# Substitutions in a minibinder against PxpB

The surface this binder covers is a patch of loops and short stretches of strand, where aromatic rings and prolines lie beside charged side chains. It belongs to the 5-oxoprolinase subunit PxpB from Idiomarinaceae, and the binder is a 72-residue miniprotein.

Target sequence: MTNSASKASNFPKLVSAGADAVIVYLGEGISVSVNQQVLAAVKAVEEQLSDVVLDLVPSYNSLMVYYDVLRTDEPEIRERLRKTLSDLTSDDQELIGKHHRIPVYYDESVGPDLARIAETNNCSVDDVIKAHTEQTYRVYAMGFAPGFAYLGEVNEKIRTPRLDNPRKRITAGSVAIAESQTAVYPSSSPGGWNIIGRTSTQLYDPSSGTISPLNVGDEVEFYSVSKEQFVDDGGDTETLS

Starting binder: MSKEKLRIDPDGAHAILDGKEVYVLDTPLQLIEDGDVFKADVLYIETEDVRLVKLRASKDEDGEIELEIIDQ

Folding the sequences together gives this model.
């Protein structure tokens, strides 16, 4: 048993994920610093292991690595991952994601929970819009549906629990809040987040099946647009109840 | 108590809750730790019902997650 000076971090930590994947944990909890290490890991794995890696799924503090079982196996991929990631934490952590500005039509016709959020938080609808647009959000994870990005963290003054009764259909482009997170629903789907507006920005194109402009580590800033601008940009004005 | 594993794919999560197939919606499941209690929206595949349910997670040393409904 050594003193405190010799205790090393247990990261990166590799965990099996079924027959064709390994999870790499780069830290505990949620922080920009740990998430930047995830981004550095993505870059390193893409550069050095593209011969055997089929897909990479970054998240808050982890990276899921799907590998080609016809070309490699778990012991080999684990060894290569350890080597690839051993130098990572010193120099590659300065990766900067893209900054996105997303136009939002904030109106009760397309954001049916907007007034309730304002009332619940003892503020005006304009205060909700201001709190939502004044902040730059980070993409911490992609998931749930193609193009869905979990953005954090929402200003405490407008944080709101999920709906008690989720909607069976939320219109594509709906901008939402749940607890400390915000997101855009990229396609029509059921869901339980509070809906505050709608964007004309296309975050998933079903005809191509692959387009999402948002990636883990990117930043997102929302800004308010008029109904006229929303329509001019091709926005869907379908009322959501 | 059936040992039904949560399967987390890049585009969603499928589970068996009380013998019924569900899809877990709009929830960042990657943050779940062993013993966590949380609320999630689930789509019951057979009936197409969508509900908010309270879940407890169990996570083994291999990182596999099992979910059970509590406090319906």
């Amino acid at each position: 048993m050594t003193n405190s000076a010799s205790k090393a971090s247990n990261f990166p930590k590799l965990v099996s994920a079924g027959a064709d994947a390994v999870i790499v944990y780069l830290g505990e909890g949620i922080s920009v610093s740990v998430n930047q290490q995830v981004l550095a890991a993505v870059k390193a794995v893409e550069e050095q292991l593209s011969d055997v890696v089929l897909d990479l799924v970054p998240s808050y503090n982890s990276l899921m690595v799907y590998y080609d079982v016809l070309r490699t196996d778990e012991p080999e991929i684990r060894e290569r991952l350890r080597k690839t990631l051993s130098d990572l934490t010193s120099d590659d952590q300065e990766l900067i994601g893209k900054h996105h500005r997303i136009p939002v039509y904030y109106d009760e016709s397309v954001g049916p929970d907007l007034a309730r959020i304002a009332e619940t938080n003892n503020c005006s609808v304009d205060d909700v819009i201001k709190a939502h647009t004044e902040q730059t959000y980070r993409v911490y994870a992609m998931g749930f549906a193609p193009g869905f990005a979990y953005l954090g963290e929402v200003n405490e003054k407008i944080r709101t629990p999920r709906l008690d009764n989720p909607r069976k259909r939320i219109t594509a482009g709906s901008v939402a809040i749940a607890e400390s997170q915000t997101a855009v629903y990229p396609s029509s789907s059921p869901g339980g987040w509070n809906i505050i507006g709608r964007t004309s920005t296309q975050l998933y194109d079903p005809s191509s099946g692959t387009i999402s402009p948002l990636n883990v580590g990117d930043e997102v800033e929302f800004y308010s647009v008029s109904k006229e601008q929303f329509v001019d940009d091709g926005g869907d004005t379908e009322t959501l109840s | 108590m059936s040992k039904e594993k949560l399967r987390i794919d890049p585009d969603g999560a499928h589970a068996i809750l009380d013998g019924k197939e569900v899809y877990v919606l709009d929830t960042p499941l990657q943050l779940i730790e062993d013993g966590d209690v949380f609320k999630a929206d689930v789509l019951y595949i057979e009936t197409e019902d969508v509900r908010l349910v309270k879940l407890r997670a169990s996570k083994d040393e291999d990182g596999e997650i099992e979910l059970e409904i509590i406090d319906q």

All structures and binding effects here are computed rather than measured. Each mutant is compared with the parent sequence, meaning the best design so far. Substituted residues always belong to the binder.

## Tyrosine in place of His14, alanine in place of Leu52

His14, in the second strand, makes no steady target contact, while Leu52, in the fifth, rests against target Asp164. Would one anticipate this mutant to bind less well than the starting design?

Prediction: No, better binding is anticipated, and it becomes the parent sequence.

Tyr14 also stays clear of the target. Ala52 only brushes target Asp164 and Pro166, and binder Lys39 gains a salt bridge to Asp164. The smaller side chain may make room for that pairing, though neither substitution is tested alone.

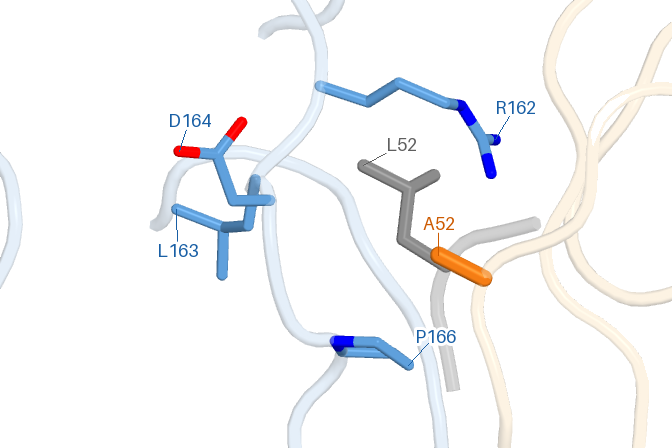
Alanine in place of Leu52 near target Asp164 and Pro166, with the old side chain gray, the new one orange and target residues blue. Dashes in these pictures mark polar contacts in a single prediction; some don't hold up in repeat predictions, and the text doesn't count them.

## Tyrosine in place of Leu25, histidine in place of Asp26

Both loop residues lean on target Phe144, and Leu25 also meets Pro190. Asp26 forms a salt bridge with target Arg162 and hydrogen bonds with Tyr185, Gly192 and Trp193. Is binding weaker or stronger?

Prediction: Far weaker.

No reliable pose emerges. Histidine cannot reproduce the carboxylate's charge pairing, and tyrosine may be too bulky, so either could be responsible.

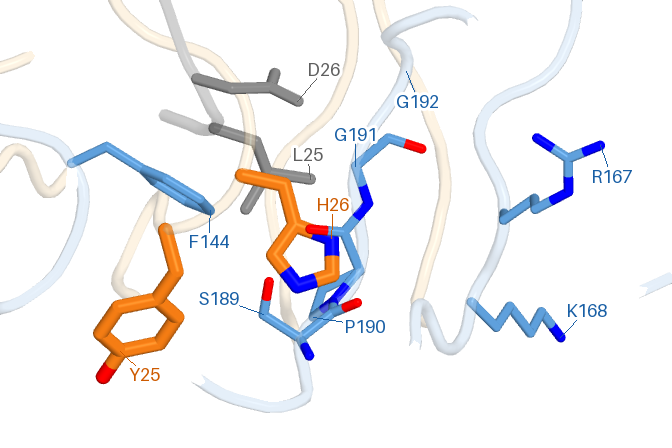
Tyr25 and His26 overlaid on the parent's pose, near target Phe144, Pro190 and Gly192.

## Leucine in place of Pro10, methionine in place of Leu25

Pro10, in a loop, grazes target Gly143, and Leu25 sits against Phe144 and Pro190. Would these substitutions strengthen the grip?

Prediction: No, they weaken it.

Leu10 lightly touches target Met142 and Gly143. Met25 keeps leucine's partners, but binder Val50 loses contact with target Lys168. Flexible methionine may fit less snugly, although its effect cannot be separated from that of Leu10.

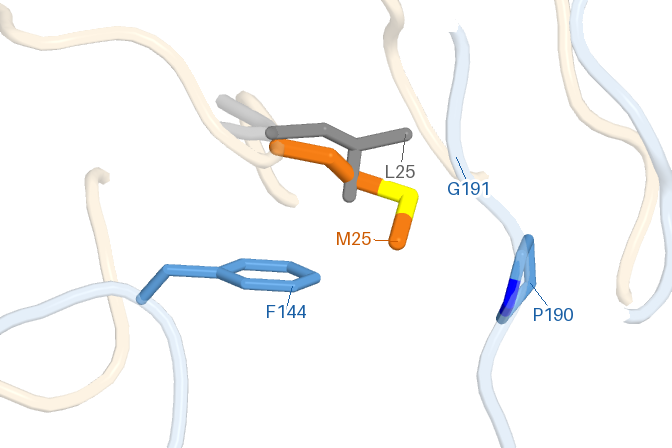
Methionine in place of Leu25, with target Phe144, Pro190 and Gly191.

## Glutamine in place of Asp41

Asp41, in the fourth strand, forms a salt bridge with target Arg162 and lies against Pro166. Is this mutant going to bind worse?

Prediction: Yes, worse.

The binder adopts a different pose, with Gln41 against target Ile23 and Met64 and hydrogen bonded to Ser59, Ser62 and the Val57 backbone. The longer side chain probably suits the original site poorly.

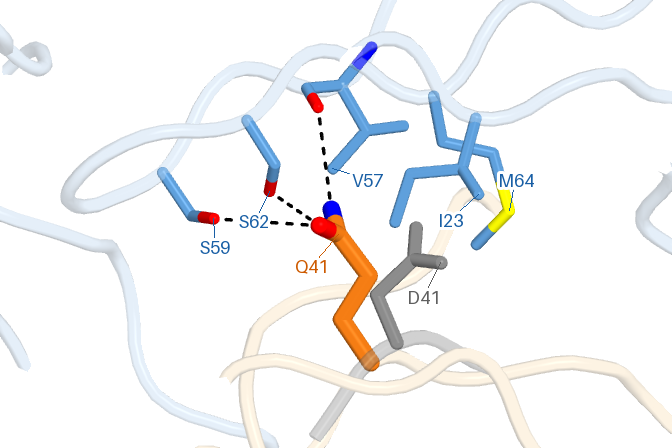
Glutamine in place of Asp41 near target Val57, Ser59 and Met64, with the old binder overlaid on the new pose.

## Proline in place of Tyr23, glutamate in place of Lys39

Tyr23, in the third strand, touches target Phe144 and hydrogen bonds to its backbone. Lys39, in the fourth, pairs with target Asp164. Is there any binding penalty?

Prediction: Yes, a large one.

The complex cannot be modelled with confidence. Proline may disrupt the strand, and glutamate would put a negative charge beside Asp164. Either might suffice.

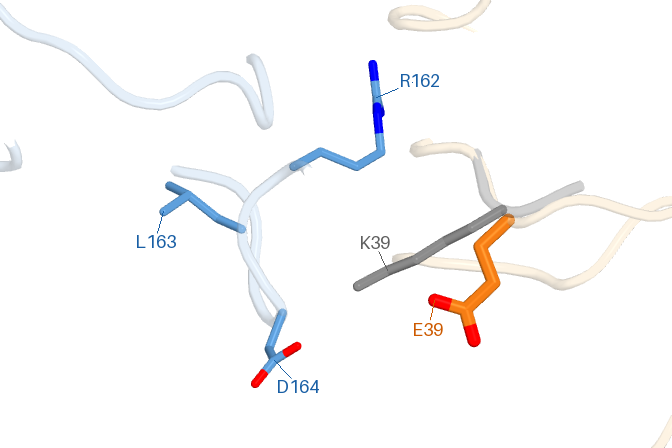
Glutamate in place of Lys39, overlaid on the parent's pose near target Arg162 and Asp164.

## Phenylalanine in place of both Asp9 and Leu31

Asp9, in the first strand, hydrogen bonds to target Tyr66, while the loop residue Leu31 nestles against Ile30 and Tyr60. What follows for target engagement?

Prediction: Probably much weaker engagement.

There is no dependable pose. Phe9 cannot make the side-chain hydrogen bond, and Phe31 may overfill leucine's space, but their separate costs are unknown.

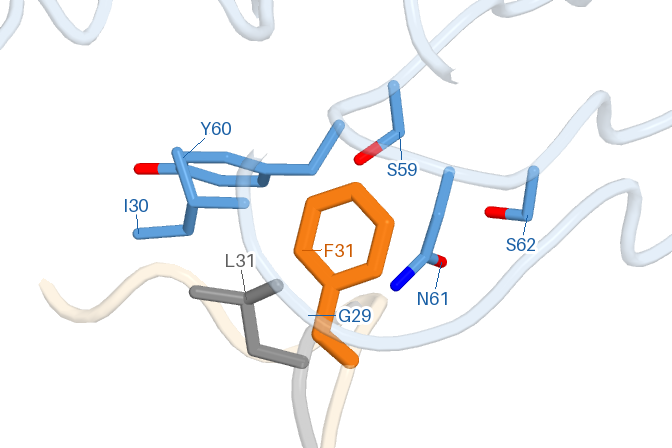
Phenylalanine in place of Leu31, overlaid on the parent's pose near target Ile30 and Tyr60.

## Glutamine in place of Leu25

Leu25 covers target Phe144 and Pro190. Would one anticipate weaker binding with glutamine here?

Prediction: Yes, much weaker binding is anticipated.

This substitution alone leaves the placement uncertain. An aromatic ring and a proline offer a polar amide little in return for shedding water, which suggests that the position needs a hydrophobic side chain.

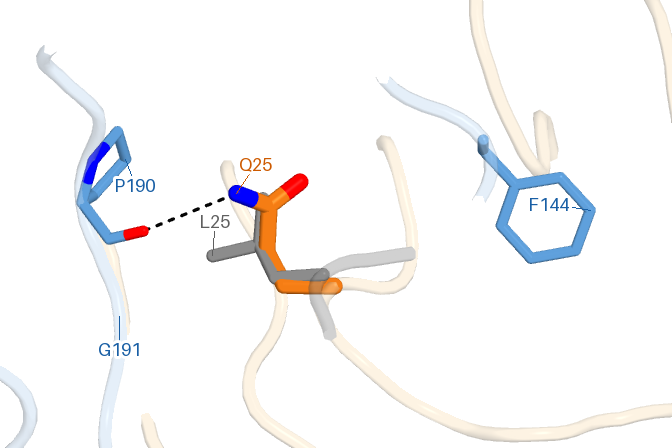
Glutamine in place of Leu25, with target Phe144, Pro190 and Gly191.

## Lysine in place of Gly12, glutamate in place of Ala40

Gly12, in the second strand, just reaches target Phe144. Ala40, in the fourth, has no lasting target contact. Does the mutant bind more weakly or more strongly?

Prediction: Much more weakly.

No convincing complex appears. Lysine might crowd Phe144, or either large, charged residue might disturb the binder's fold. The contacts do not settle it.

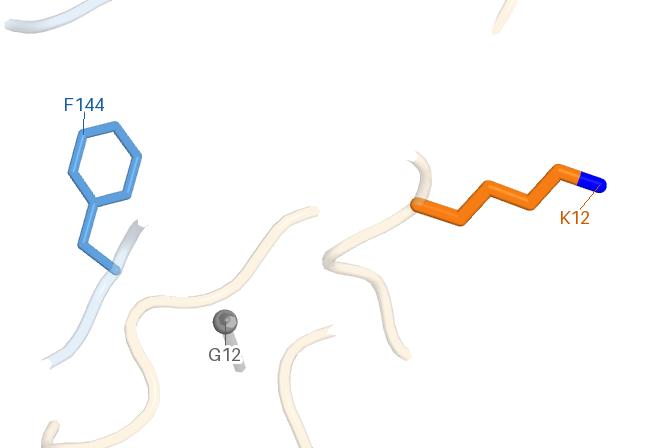
Lysine in place of Gly12, overlaid on the parent's pose near target Phe144.

## Threonine in place of Asp41

Asp41 lies against target Pro166 and pairs its charge with Arg162. Would threonine tighten the binder's hold?

Prediction: Yes, it strengthens binding, and this mutant is the new parent sequence.

Thr41 hydrogen bonds to target Arg162 and fits against Pro166, Gly191 and Gly192. Binder Thr27 and Lys39 gain hydrogen bonds to Arg162, and Ala52 settles onto Asp164. A compact side chain with both a hydroxyl and a methyl group seems to serve better here than a charge.

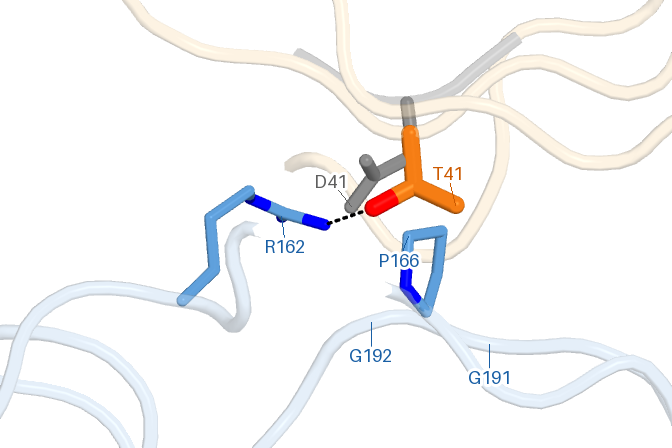
Threonine in place of Asp41, with target Arg162, Pro166, Gly191 and Gly192.

## Tryptophan in place of Thr41

Thr41 bonds to target Arg162 amid Pro166, Gly191 and Gly192. Is the tryptophan mutant going to bind worse?

Prediction: Yes, far worse.

The binder finds no trustworthy placement. Glycines let the target's backbone come close, probably leaving too little room for an indole ring.

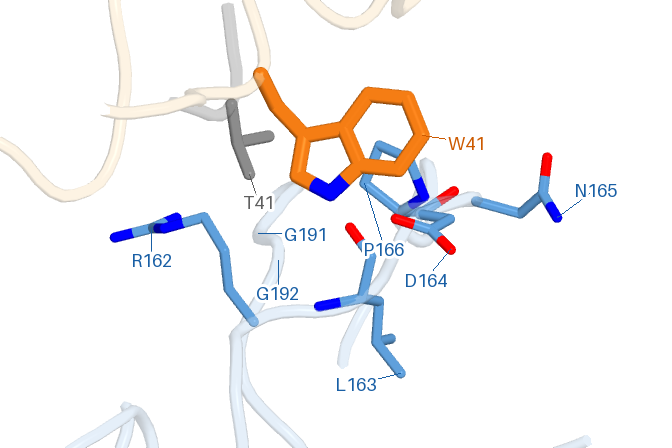
Tryptophan in place of Thr41, overlaid on the parent's pose near target Arg162, Pro166 and Gly192.

## Aspartate in place of Pro10

In the current parent sequence, Pro10 has no steady contact with the target. Does aspartate carry a binding penalty?

Prediction: None; it brings a gain, and the mutant becomes the parent sequence.

Asp10 makes no steady contact either, so the interface does not explain the result. An effect on the shape of the binder's own loop is possible.

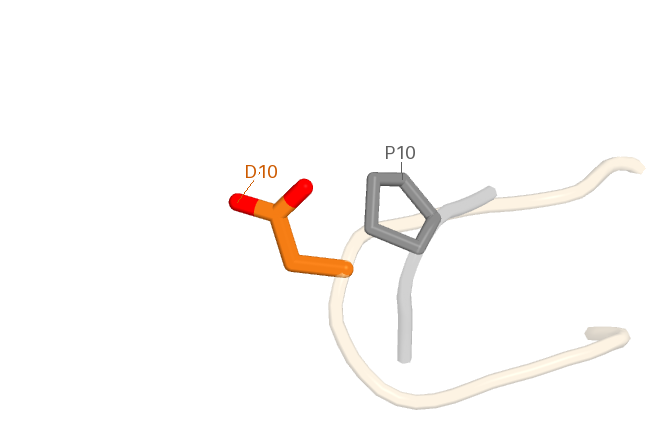
Aspartate in place of Pro10, with the old binder overlaid on the new pose and no target residue close enough to draw.

## Tryptophan in place of Ala52

Ala52 rests on target Asp164. How would engagement change with tryptophan?

Prediction: Engagement probably falls sharply.

No pose can be assigned confidently. Leucine was accommodated here in the starting design, but the much larger ring may keep the binder from seating against the Asp164 loop.

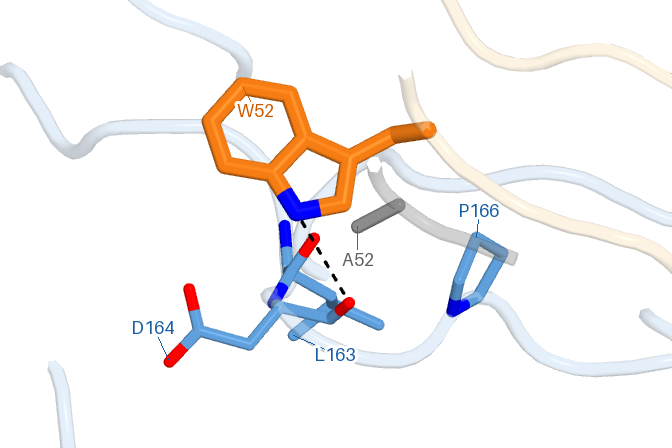
Tryptophan in place of Ala52, with target Leu163, Asp164 and Pro166.

## Valine in place of Lys39, isoleucine in place of Thr41

Lys39 forms a salt bridge with target Asp164, lies along Arg162 and hydrogen bonds to it. Thr41 also bonds to Arg162, beside Pro166, Gly191 and Gly192. Should one anticipate poorer binding from this mutant?

Prediction: Yes, weaker binding is anticipated.

The pose changes, putting Val39 on target Ala17 and Ile41 on Val57 and Met64. Neither side chain can hydrogen bond or pair charges, so together they may loosen the original anchorage.

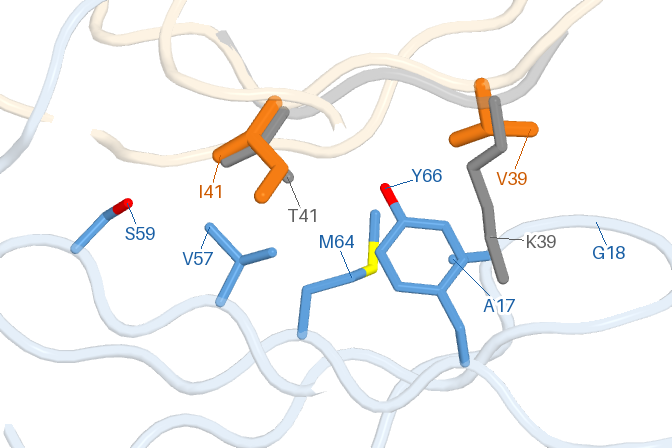
Val39 and Ile41 near target Ala17, Val57 and Met64, with the old binder overlaid on the new pose.

## Valine in place of Gln30, arginine in place of Ala52

The loop residue Gln30 touches target Ser59, and Ala52 touches Asp164. Is the result weaker or stronger binding?

Prediction: Weaker by a wide margin.

The pose is unresolved. Arginine could in principle pair with Asp164, but it may be too large, as tryptophan seems to be, or be repelled by target Arg162. Val30 may also contribute.

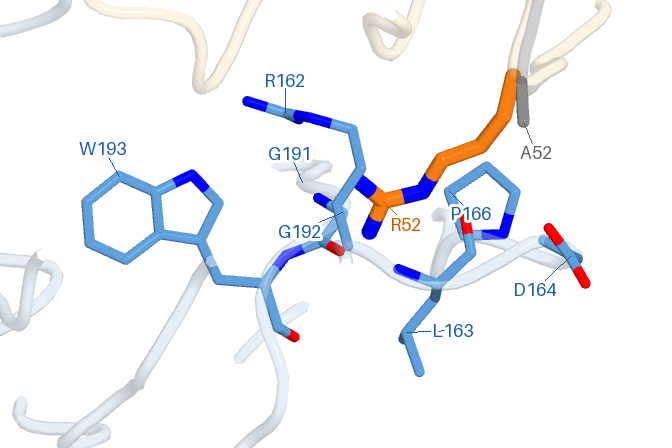
Arginine in place of Ala52, overlaid on the parent's pose near target Arg162, Asp164 and Pro166.

## Glutamine in place of Pro28

Pro28, in a loop, sits against target Tyr60 and Tyr150. Would glutamine improve the grip?

Prediction: No, it weakens the grip greatly.

Gln28 keeps both tyrosines, reaches target Ala141 and hydrogen bonds to Ser59, while binder Ile8 meets target Met64. However, binder Gln30 leaves Ser59, and the Lys39 backbone loses its bond to Arg162. The added contacts apparently cannot replace a rigid ring that suits aromatic faces and steadies the loop.

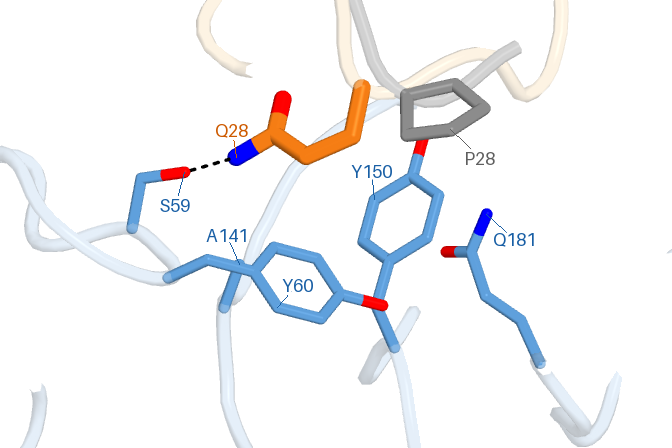
Glutamine in place of Pro28, with target Ser59, Tyr60, Ala141 and Tyr150.

## Asparagine in place of Asp62

Asp62, in a loop, skims target Val15 and Ser16. Will the asparagine mutant bind worse?

Prediction: No, about equally, and the parent sequence is kept.

Asn62 skims the same residues and target Ala17. The charge seems to matter little at this edge of the interface.

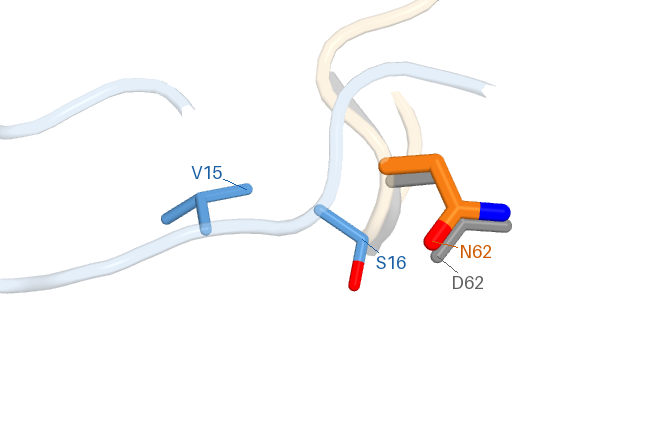
Asparagine in place of Asp62, with target Val15 and Ser16.

## Glutamate in place of Leu25

Leu25 presses against target Phe144 and Pro190. Is there a binding penalty for glutamate?

Prediction: Yes, a heavy penalty.

Glu25 retains Phe144 but loses Pro190, and binder Thr41 trades its hydrogen bond to target Arg162 for one to the Gly192 backbone. As with glutamine, a polar group on this nonpolar patch is the likely cost.

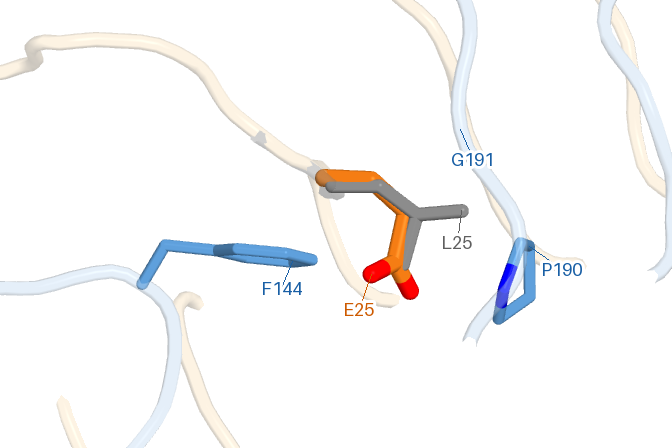
Glutamate in place of Leu25, with target Phe144, Pro190 and Gly191.

## Glutamate in place of Thr41

Thr41 hydrogen bonds to target Arg162 and tucks against Pro166, Gly191 and Gly192. What would glutamate do to engagement?

Prediction: It probably weakens engagement severely.

No credible pose results. Aspartate carried the same charge here and held the pose, so extra length is the likelier problem, in keeping with glutamine and tryptophan.

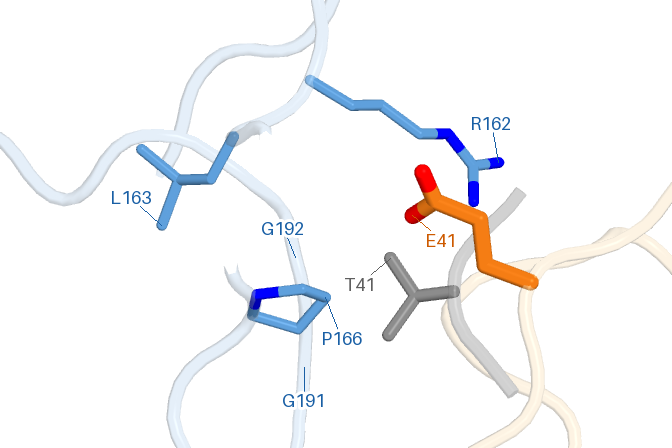
Glutamate in place of Thr41, with target Arg162, Pro166, Gly191 and Gly192.

## What this target wants from a binder

The best design carries aspartate in place of Pro10, tyrosine in place of His14, threonine in place of Asp41 and alanine in place of Leu52. It is predicted to bind far better than the starting design, with a confidently modelled interface.

Final binder: MSKEKLRIDDDGAYAILDGKEVYVLDTPLQLIEDGDVFKATVLYIETEDVRAVKLRASKDEDGEIELEIIDQ

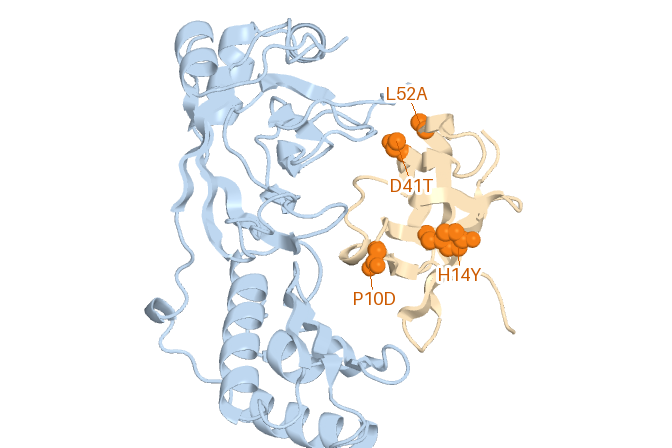
The final complex, with the target pale blue, the binder pale orange and the side chains that differ from the start as orange spheres.

The predictions favor keeping the binder's loop from Leu25 to Leu31 intact. Position 25 calls for a hydrophobic side chain, with leucine the best seen, against target Phe144 and Pro190. Position 28 suits proline against target Tyr60 and Tyr150. Asp26 supplies a salt bridge to target Arg162 and a hydrogen-bond network, and Leu31 covers target Ile30 and Tyr60, though neither was changed alone.

On the binder's strands, the predictions favor a short hydrogen-bonding side chain at 41, preferably threonine, facing target Arg162. The best design also has lysine at 39 and a small residue at 52, both meeting target Asp164, with Val50 against Pro166, Lys168 and Pro190. Aspartate is preferred at 10 for reasons the contacts leave open, and 62 accepts aspartate or asparagine.

The changes to avoid are polar side chains at 25, long or bulky ones at 41 and 52, and giving up the proline at 28. Matching the target's charges or adding contacts does not by itself improve predicted binding when the side chain fits poorly.